Researcher: The target is a dienelactone hydrolase domain-containing protein from Gammaproteobacteria: MKTIIITDIFGRTAALERLTAEISEDALILDPYDSEFMNFKNEEAAYAYFSENVGLGSYADKLKQVLLEQQGGVLLIGFSVGASAIWNISGDESITVVKKAICYYGSQIRSNVVCNPRFPIELVFPSMERHFSVDELIHQLSGKQNVSIRQVSYLHGFMNKLSLNYDFQGYGEEIMYLNSTQRRD

The starting nanobody, numbered sequentially like the target: QVQLQESGGGLVQAGGSLRLSCAASGSISEISGMDWDRQAPGKQRELVATIFDDGVTEYADSVKGRFTISRDNAKNTVYLQMNSLKPEDTAVYYCNARFDISDDYYISYWGQGTQVTVSS

Folding the sequences together gives this model.
């Protein structure tokens, strides 16, 4: 089973490549910037660029096209906007290759709670967000078919060393979890 | 542009109370939410309490039941009532005003901070 990592707004970075290598030697990385290392100074710059030049809709369309080209089963792991992109395509009946997805802090899922995923998705939410209630979102998503929810004690971006919210312990715990998931392939 | 002026910090005994204020001026009509953060020496800044434009409030677990955020719209002021203070609450407390640009993209304006010191 092939693993595809769907990046956050920072795109492809050295930190993300190290994370990918800790999970799988041959995982693919899908980013919003055509595999270019953007080297954003900070989250504000990355958000501004993504919002002005890409957007979630376009990123989700890119993911769909990549998935339509896959011939074997796929595991998806997404972060932030990458998690939201996975969610947004998860109800599309033309996508048959995805066996499971793990979505970390997909905050824009709140804008599409009516989506009904057609494959197993684990949603990993932070303890708190500044701009919306995580607890209310979890309540809205509870009981959906194919959806499992886990709330962690860490904040949005805890898996990315470039984030102000990066958490060394949370990162290590999730790497161990993701490796156990990969080894069952 | 938004200017934020914090006040109400100081020295207090453990178990005591303080009330912080943050007065907003300037382009305040587009504020999407306001929050309080704190930063203890040698630690990262921590989100403590938030109040959204619709009045919904949320709190960090470490302060739930002890701290209350509120807003006076007539004065463009947000408050943090801090009760049952512990030495662990010692920090610089910062007010933040958030302006939503798109779903997950927002700009923050920060106050200068006010020191809260809780002695045992």
């Amino acid at each position: 089973m092939k693993t595809i990592i769907i990046t956050d707004i920072f795109g492809r970075t050295a930190a993300l490549e190290r994370l990918t290598a800790e999970i799988s030697e041959d995982a693919l990385i899908l980013d919003p910037y055509d595999s270019e290392f953007m080297n954003f100074k900070n989250e504000e710059a990355a958000y501004a660029y993504f919002s002005e030049n890409v957007g979630l809709g376009s990123y989700a369309d890119k993911l769909k096209q990549v998935l339509l080209e896959q011939q074997g089963g796929v595991l998806l792991i997404g972060f932030s906007v990458g998690a939201s992109a996975i969610w947004n395509i998860s109800g599309d009946e033309s996508i048959t290759v995805v066996k499971k997805a793990i979505c970390y802090y997909g905050s824009q899922i709140r804008s599409n709670v009516v989506c009904n995923p057609r494959f197993p998705i684990e949603l990993v939410f932070p303890s708190m967000e500044r701009h919306f209630s995580v607890d209310e979102l979890i309540h809205q998503l509870s009981g959906k078919q194919n959806v499992s929810i886990r709330q962690v004690s860490y904040l949005h971006g805890f898996m990315n060393k470039l984030s102000l919210n990066y958490d060394f312990q949370g990162y290590g715990e999730e790497i161990m979890y993701l490796n156990s998931t990969q080894r069952r392939d | 542009q938004v200017q934020l002026q914090e006040s109400g910090g100081g020295l207090v005994q453990a178990g005591g109370s303080l009330r912080l204020s943050c007065a907003a001026s300037g382009s305040i009509s587009e504020i999407s939410g306001m929050d309080w953060d704190r930063q203890a020496p040698g630690k990262q800044r921590e989100l403590v309490a938030t109040i959204f434009d619709d009045g919904v409030t949320e709190y960090a677990d470490s302060v739930k039941g002890r701290f209350t955020i509120s807003r006076d719209n007539a004065k463009n002021t947000v408050y943090l009532q801090m009760n049952s203070l512990k030495p662990e609450d010692t920090a610089v407390y910062y007010c933040n005003a958030r302006f939503d640009i798109s779903d997950d993209y927002y700009i923050s304006y920060w106050g200068q901070g006010t020191q809260v010191t809780v002695s045992s």

Modeller: All structures and changes in binding here are predictions, not measurements.

Researcher: What do the nanobody swaps Tyr59Met in CDR2 and Asp104Tyr in CDR3 do?

Modeller: Computed binding drops sharply, and no reliable pose emerges. Tyr59 only grazes the target, but Asp104 forms a salt bridge with the target's Arg110 and hydrogen bonds to Ser107, Gln108 and His131. Losing that carboxylate is the likelier cause.

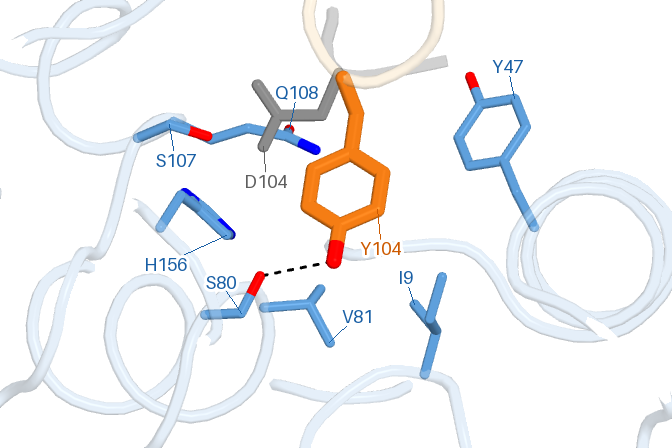
Asp104Tyr near Tyr47, Ser107 and Gln108, with the old side chain gray, the new orange and target residues blue. Only one of the repeated predictions is pictured each time, with dashes for its possible hydrogen bonds; the text follows the consensus of the predictions, so the two can differ.

Researcher: And Glu58Thr in CDR2 with Asp103Thr in CDR3?

Modeller: Computed binding goes down. The shorter Thr58 still touches the target's Ser133 but loses the hydrogen bond. Thr103 keeps the backbone hydrogen bond to the target's Arg110 but leaves Gln108. Either swap could be responsible.

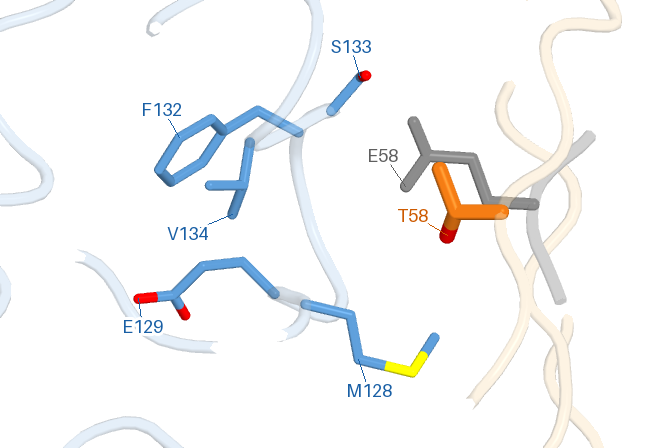
Glu58Thr beside the target's Phe132 and Ser133.

Researcher: What about Arg98Ser and Tyr106Lys, both in CDR3?

Modeller: They bring a large fall in computed binding and leave the pose uncertain. Both original residues lie against the target's loop at Arg130 and His131. Lysine removes a ring and may repel that arginine.

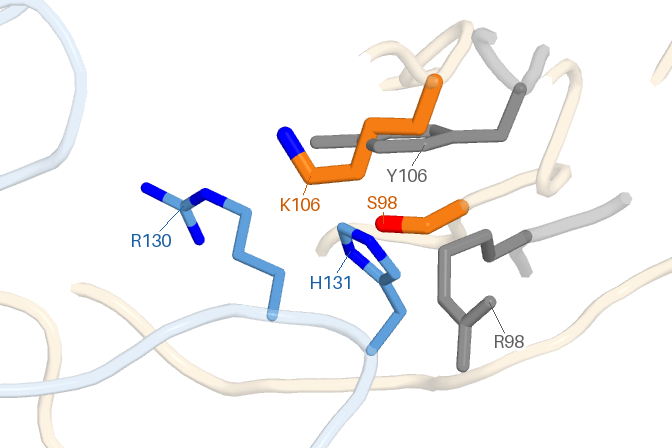
Tyr106Lys and Arg98Ser by the target's Arg130 and His131.

Researcher: How about Asn96Phe with Tyr106Asp, also in CDR3?

Modeller: Computed binding goes far down, with no dependable pose. Aspartate could complement the target's Arg130, so the lost ring may matter more than charge. Alternatively, bulky Phe96 may not fit where asparagine just brushes Arg130.

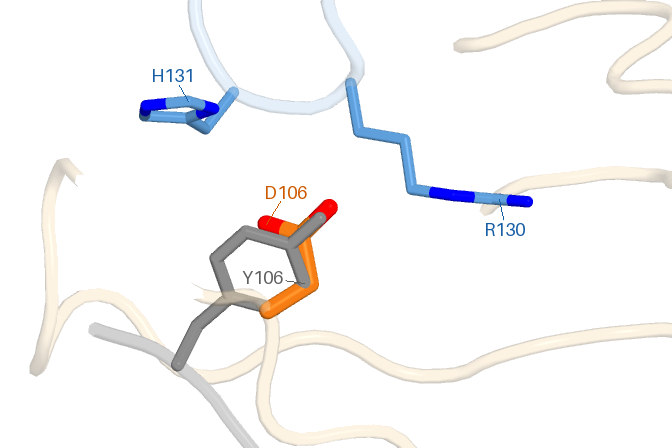
Tyr106Asp overlaid on the earlier pose, near the target's Arg130 and His131.

Researcher: What happens with Glu58Gln and, in CDR3, Asp100Leu?

Modeller: Computed binding goes up, making this the running best. Neutral Gln58 trades the bond to the target's Ser133 for contact with Met128 and a hydrogen bond to the Glu129 backbone; its amide can donate where a carboxylate cannot. Leu100 rests on the target's His131, which aspartate hardly reaches. Either may help.

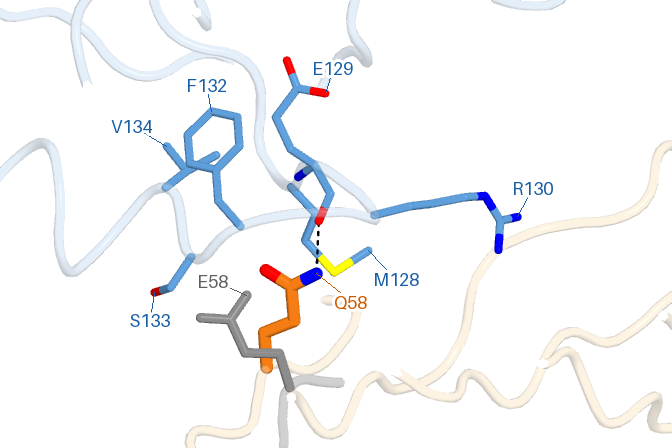
Glu58Gln among the target's Met128, Glu129 and Ser133.

Researcher: On that design, what do Leu100Met and Tyr106Phe do?

Modeller: Computed binding holds level, so the running best stays. Met100 still meets the target's His131, and Phe106 still covers Arg130 and His131. The tyrosine hydroxyl looks dispensable.

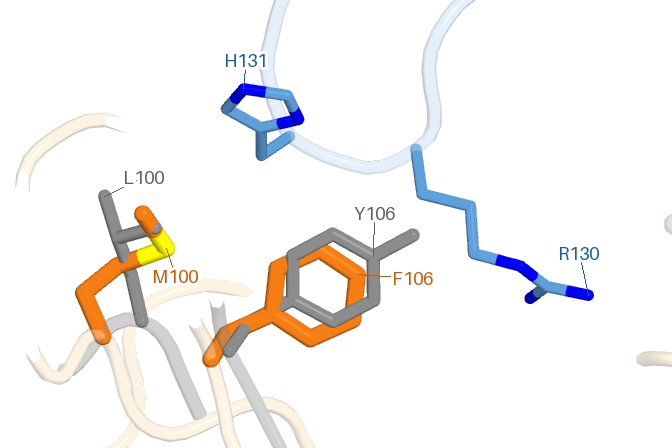
Tyr106Phe and Leu100Met by the target's Arg130 and His131.

Researcher: And Leu100Phe with Tyr106Ile?

Modeller: This variant sends computed binding steeply down. Ile106 keeps the target's His131 but loses Arg130, and Phe100 only skims Arg110 and His131. The binder's Asp104 also loses its bond to Gln108. A branched chain seems a poor substitute for a flat ring, though Phe100 may share the blame.

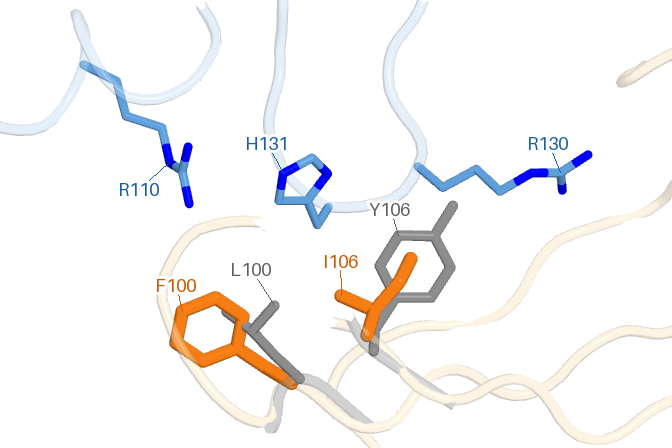
Tyr106Ile and Leu100Phe near the target's Arg110, Arg130 and His131.

Researcher: What about Asp104Glu with Tyr106Phe?

Modeller: Computed binding declines. Glu104 keeps the salt bridge to the target's Arg110 but not the hydrogen bond to Gln108, while the binder's Arg98, Leu100 and Phe106 slip off His131. Since Phe106 is tolerated alongside Met100, the longer acid probably unsettles CDR3.

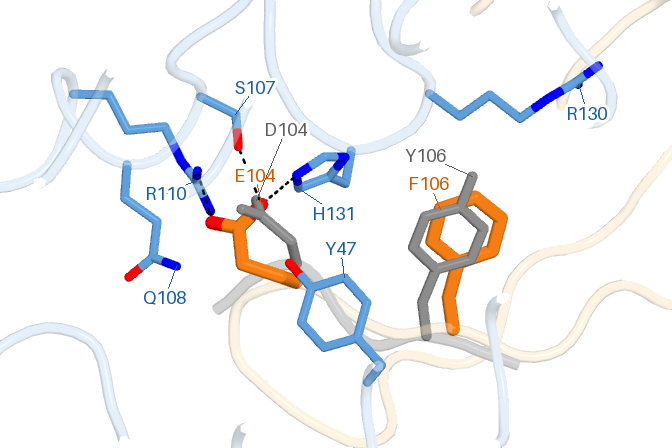
Asp104Glu and Tyr106Phe near the target's Gln108, Arg110, Arg130 and His131.

Researcher: What comes of Tyr59Ile and Arg98Lys?

Modeller: Computed binding is essentially unchanged. Ile59, like tyrosine, scarcely reaches the target's Met128. Lys98 retains arginine's hydrogen bond to the target's Arg130 backbone and gives up His131, apparently at little cost.

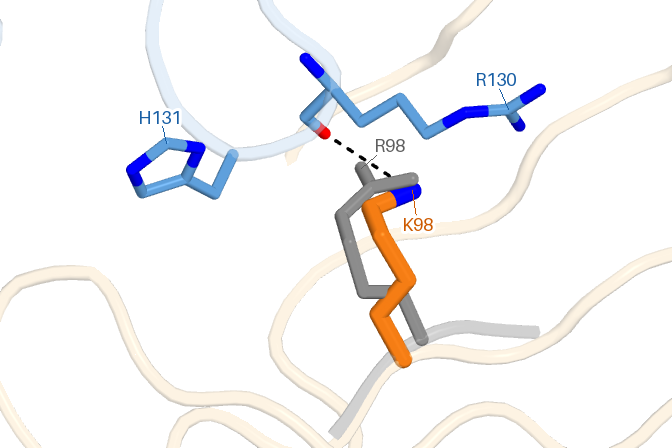
Arg98Lys beside the target's Arg130 and His131.

Researcher: And Glu30Gly in CDR1 with Asp103Glu?

Modeller: There is no real shift in computed binding. Position 30 has no lasting target contact either way. The longer Glu103 adds a salt bridge to the target's Arg110 and a hydrogen bond to Ser111, so extra contacts need not bring a gain. Neither swap is kept.

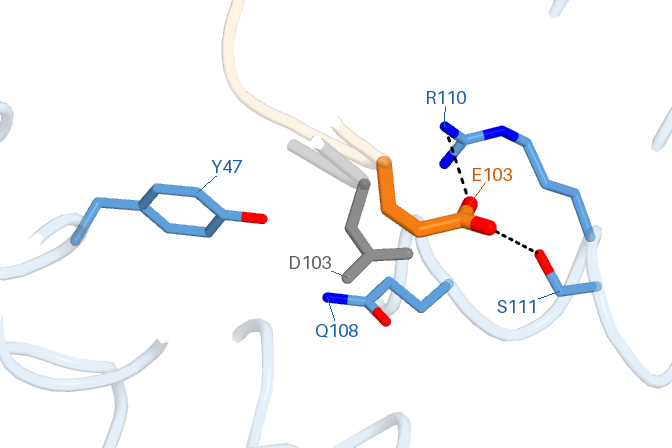
Asp103Glu near the target's Gln108, Arg110 and Ser111.

Researcher: How do Phe52Val in CDR2 and Arg98Val fare?

Modeller: Computed binding rises, giving a new running best. Val52 keeps the target's His131 and Phe132 but releases Arg130 and Ser133; Val98 loses the backbone bond and only brushes Arg130 and His131. The binder's Leu47 gains Leu155 and Gln58 bonds to the Val134 backbone, while Leu100 leaves His131 and Asp104 loses its bonds to Ser107 and Gln108. Smaller side chains may let the nanobody reseat, with less positive charge near Arg130.

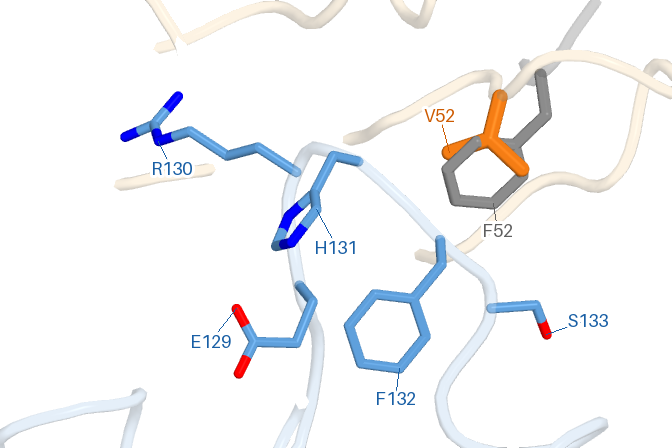
Phe52Val facing the target's Arg130, His131, Phe132 and Ser133.

Researcher: From there, what about Gly33Glu in CDR1 and Asp104Thr?

Modeller: Computed binding plunges, and the pose becomes unreliable. Threonine cannot replace aspartate's salt bridge to the target's Arg110. Glu33 may also crowd a spot where glycine just touches the target's Arg130.

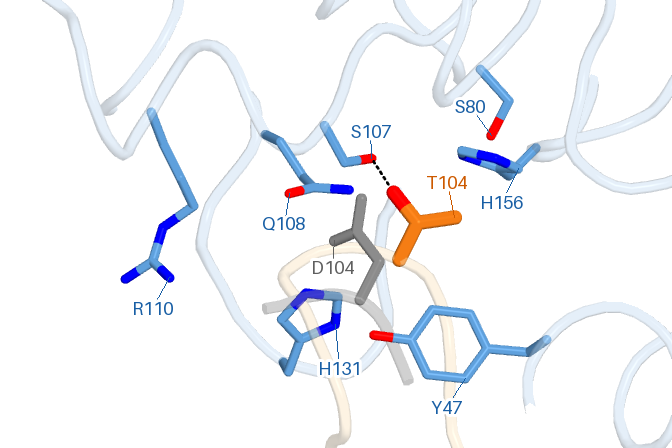
Asp104Thr near the target's Tyr47, Arg110 and His131.

Researcher: And Val52Ser with Tyr105Arg in CDR3?

Modeller: The loss in computed binding is large, with no trustworthy pose. Tyr105 lies along the target's helix at Glu44, Tyr47 and Ala48, and Val52 against His131 and Phe132. Both replacements are more polar and probably sacrifice nonpolar packing.

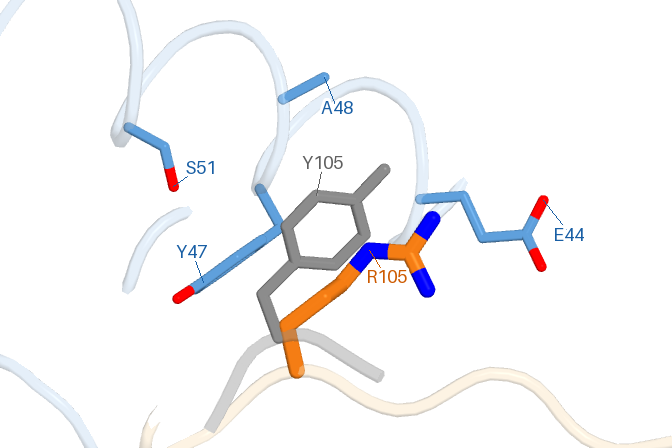
Tyr105Arg by the target's Glu44, Tyr47 and Ala48.

Researcher: What do Asp54Asn and Val56Ser do in CDR2?

Modeller: Computed binding goes up, and this variant becomes the running best. Asp54 has no stable contact, and Val56 merely leans on the target's Ser133 and Glu136. Both Asn54 and Ser56 hydrogen-bond to Glu136. Neutral donors plausibly suit that acid better than a like charge and a greasy side chain.

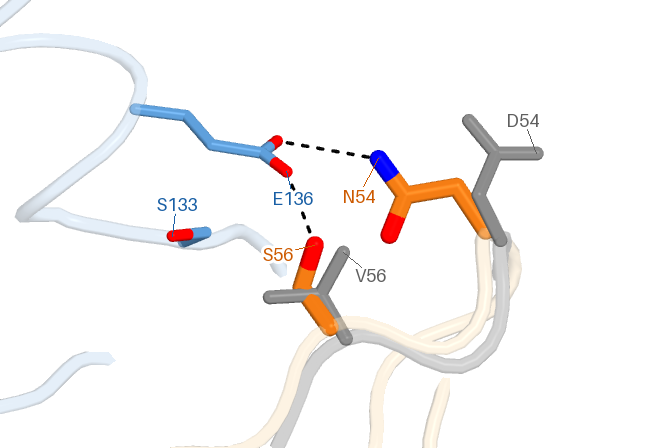
Val56Ser and Asp54Asn near the target's Ser133 and Glu136.

Researcher: Building on that, what about Tyr59Trp and Asp104Gln?

Modeller: Down goes computed binding. Trp59 remains peripheral. Gln104 gains the target's Val81 and Gln108 but loses the Arg110 salt bridge and His131 hydrogen bond, and the binder's Tyr105 leaves Ala48. New packing apparently cannot replace the charge.

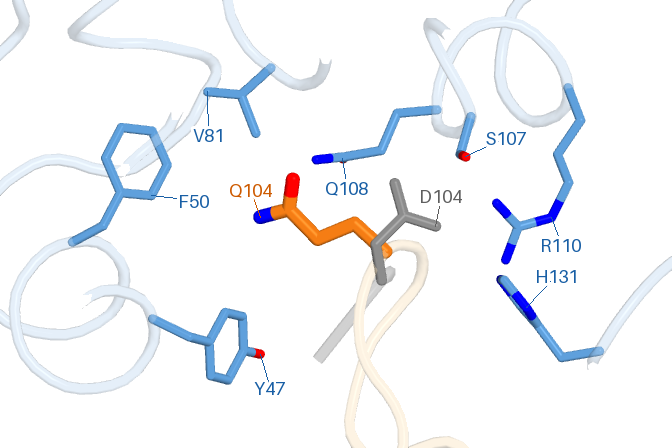
Asp104Gln among the target's Val81, Gln108, Arg110 and His131.

Researcher: And Val52Trp with Ser56Lys?

Modeller: Computed binding falls a long way. Trp52 spreads across the target's Arg130 to Ser133, bonding to the Arg130 backbone, and Lys56 forms a salt bridge with Glu136. But the binder's Asn54 loses Glu136, Leu47 loses Leu155, and Gln58 loses its bond to the Phe132 backbone. The added bulk may displace these neighbours.

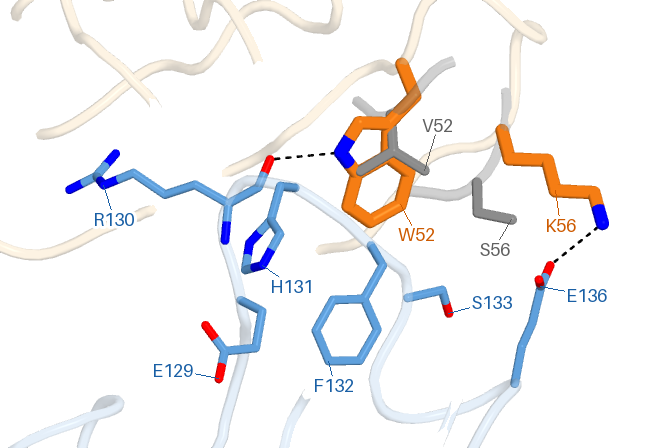
Val52Trp and Ser56Lys near the target's Arg130, Phe132 and Glu136.

Researcher: What about Asn96Asp with Tyr105Gln?

Modeller: Computed binding decreases. Asp96 gains a salt bridge to the target's Arg130, but Gln105 keeps only Tyr47, losing Glu44 and Ala48. The missing ring probably outweighs the new charge pair.

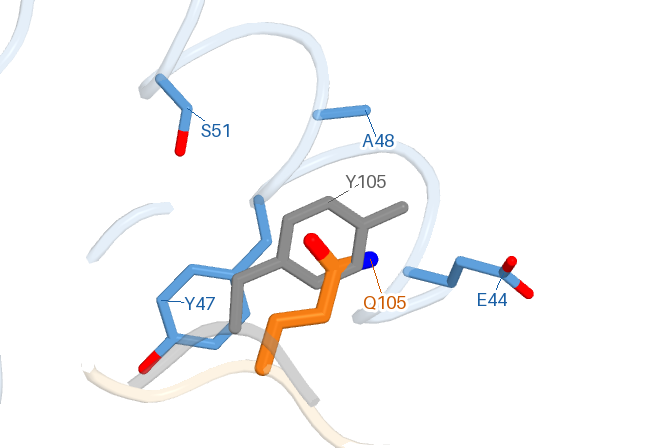
Tyr105Gln beside the target's Glu44, Tyr47 and Ala48.

Researcher: Which design is best overall, and what does this target want?

Modeller: The design carrying Phe52Val, Asp54Asn, Val56Ser, Glu58Gln, Arg98Val and Asp100Leu has far higher computed binding than the start, with a confidently predicted interface: QVQLQESGGGLVQAGGSLRLSCAASGSISEISGMDWDRQAPGKQRELVATIVDNGSTQYADSVKGRFTISRDNAKNTVYLQMNSLKPEDTAVYYCNAVFLISDDYYISYWGQGTQVTVSS

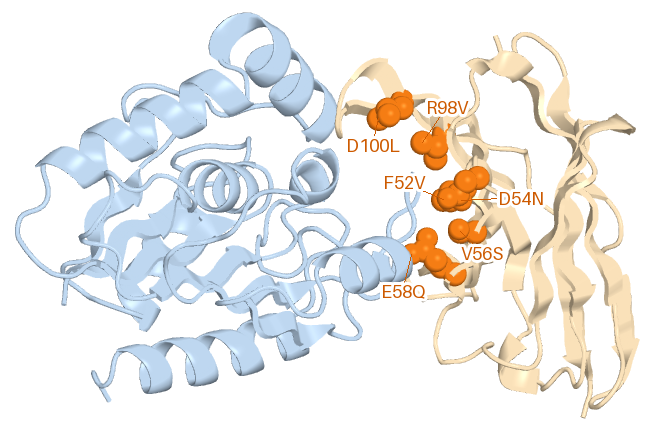
The final complex, target pale blue and binder pale orange, with changed side chains as orange spheres.

Modeller: The predictions favor acids facing the target's arginines: binder Asp104 at Arg110, and the untested Asp35 and framework Asp37 at Arg130. They favor aromatic rings at binder position 105, against the Tyr47 helix, and 106, against Arg130 and His131.

Compact nonpolar side chains suit the centre, with binder Val52 on His131 and Phe132, Val98 on Arg130, and framework Leu47 on Met128, Arg130 and Leu155. Neutral hydrogen bonders suit CDR2: Gln58 for the target's loop backbone, and Asn54 and Ser56 for Glu136.

The predictions argue against replacing binder Asp104, removing the ring at 105 or 106, or enlarging 52 and 56 together, even for extra contacts. Since every swap comes paired, these preferences for individual positions remain inferences.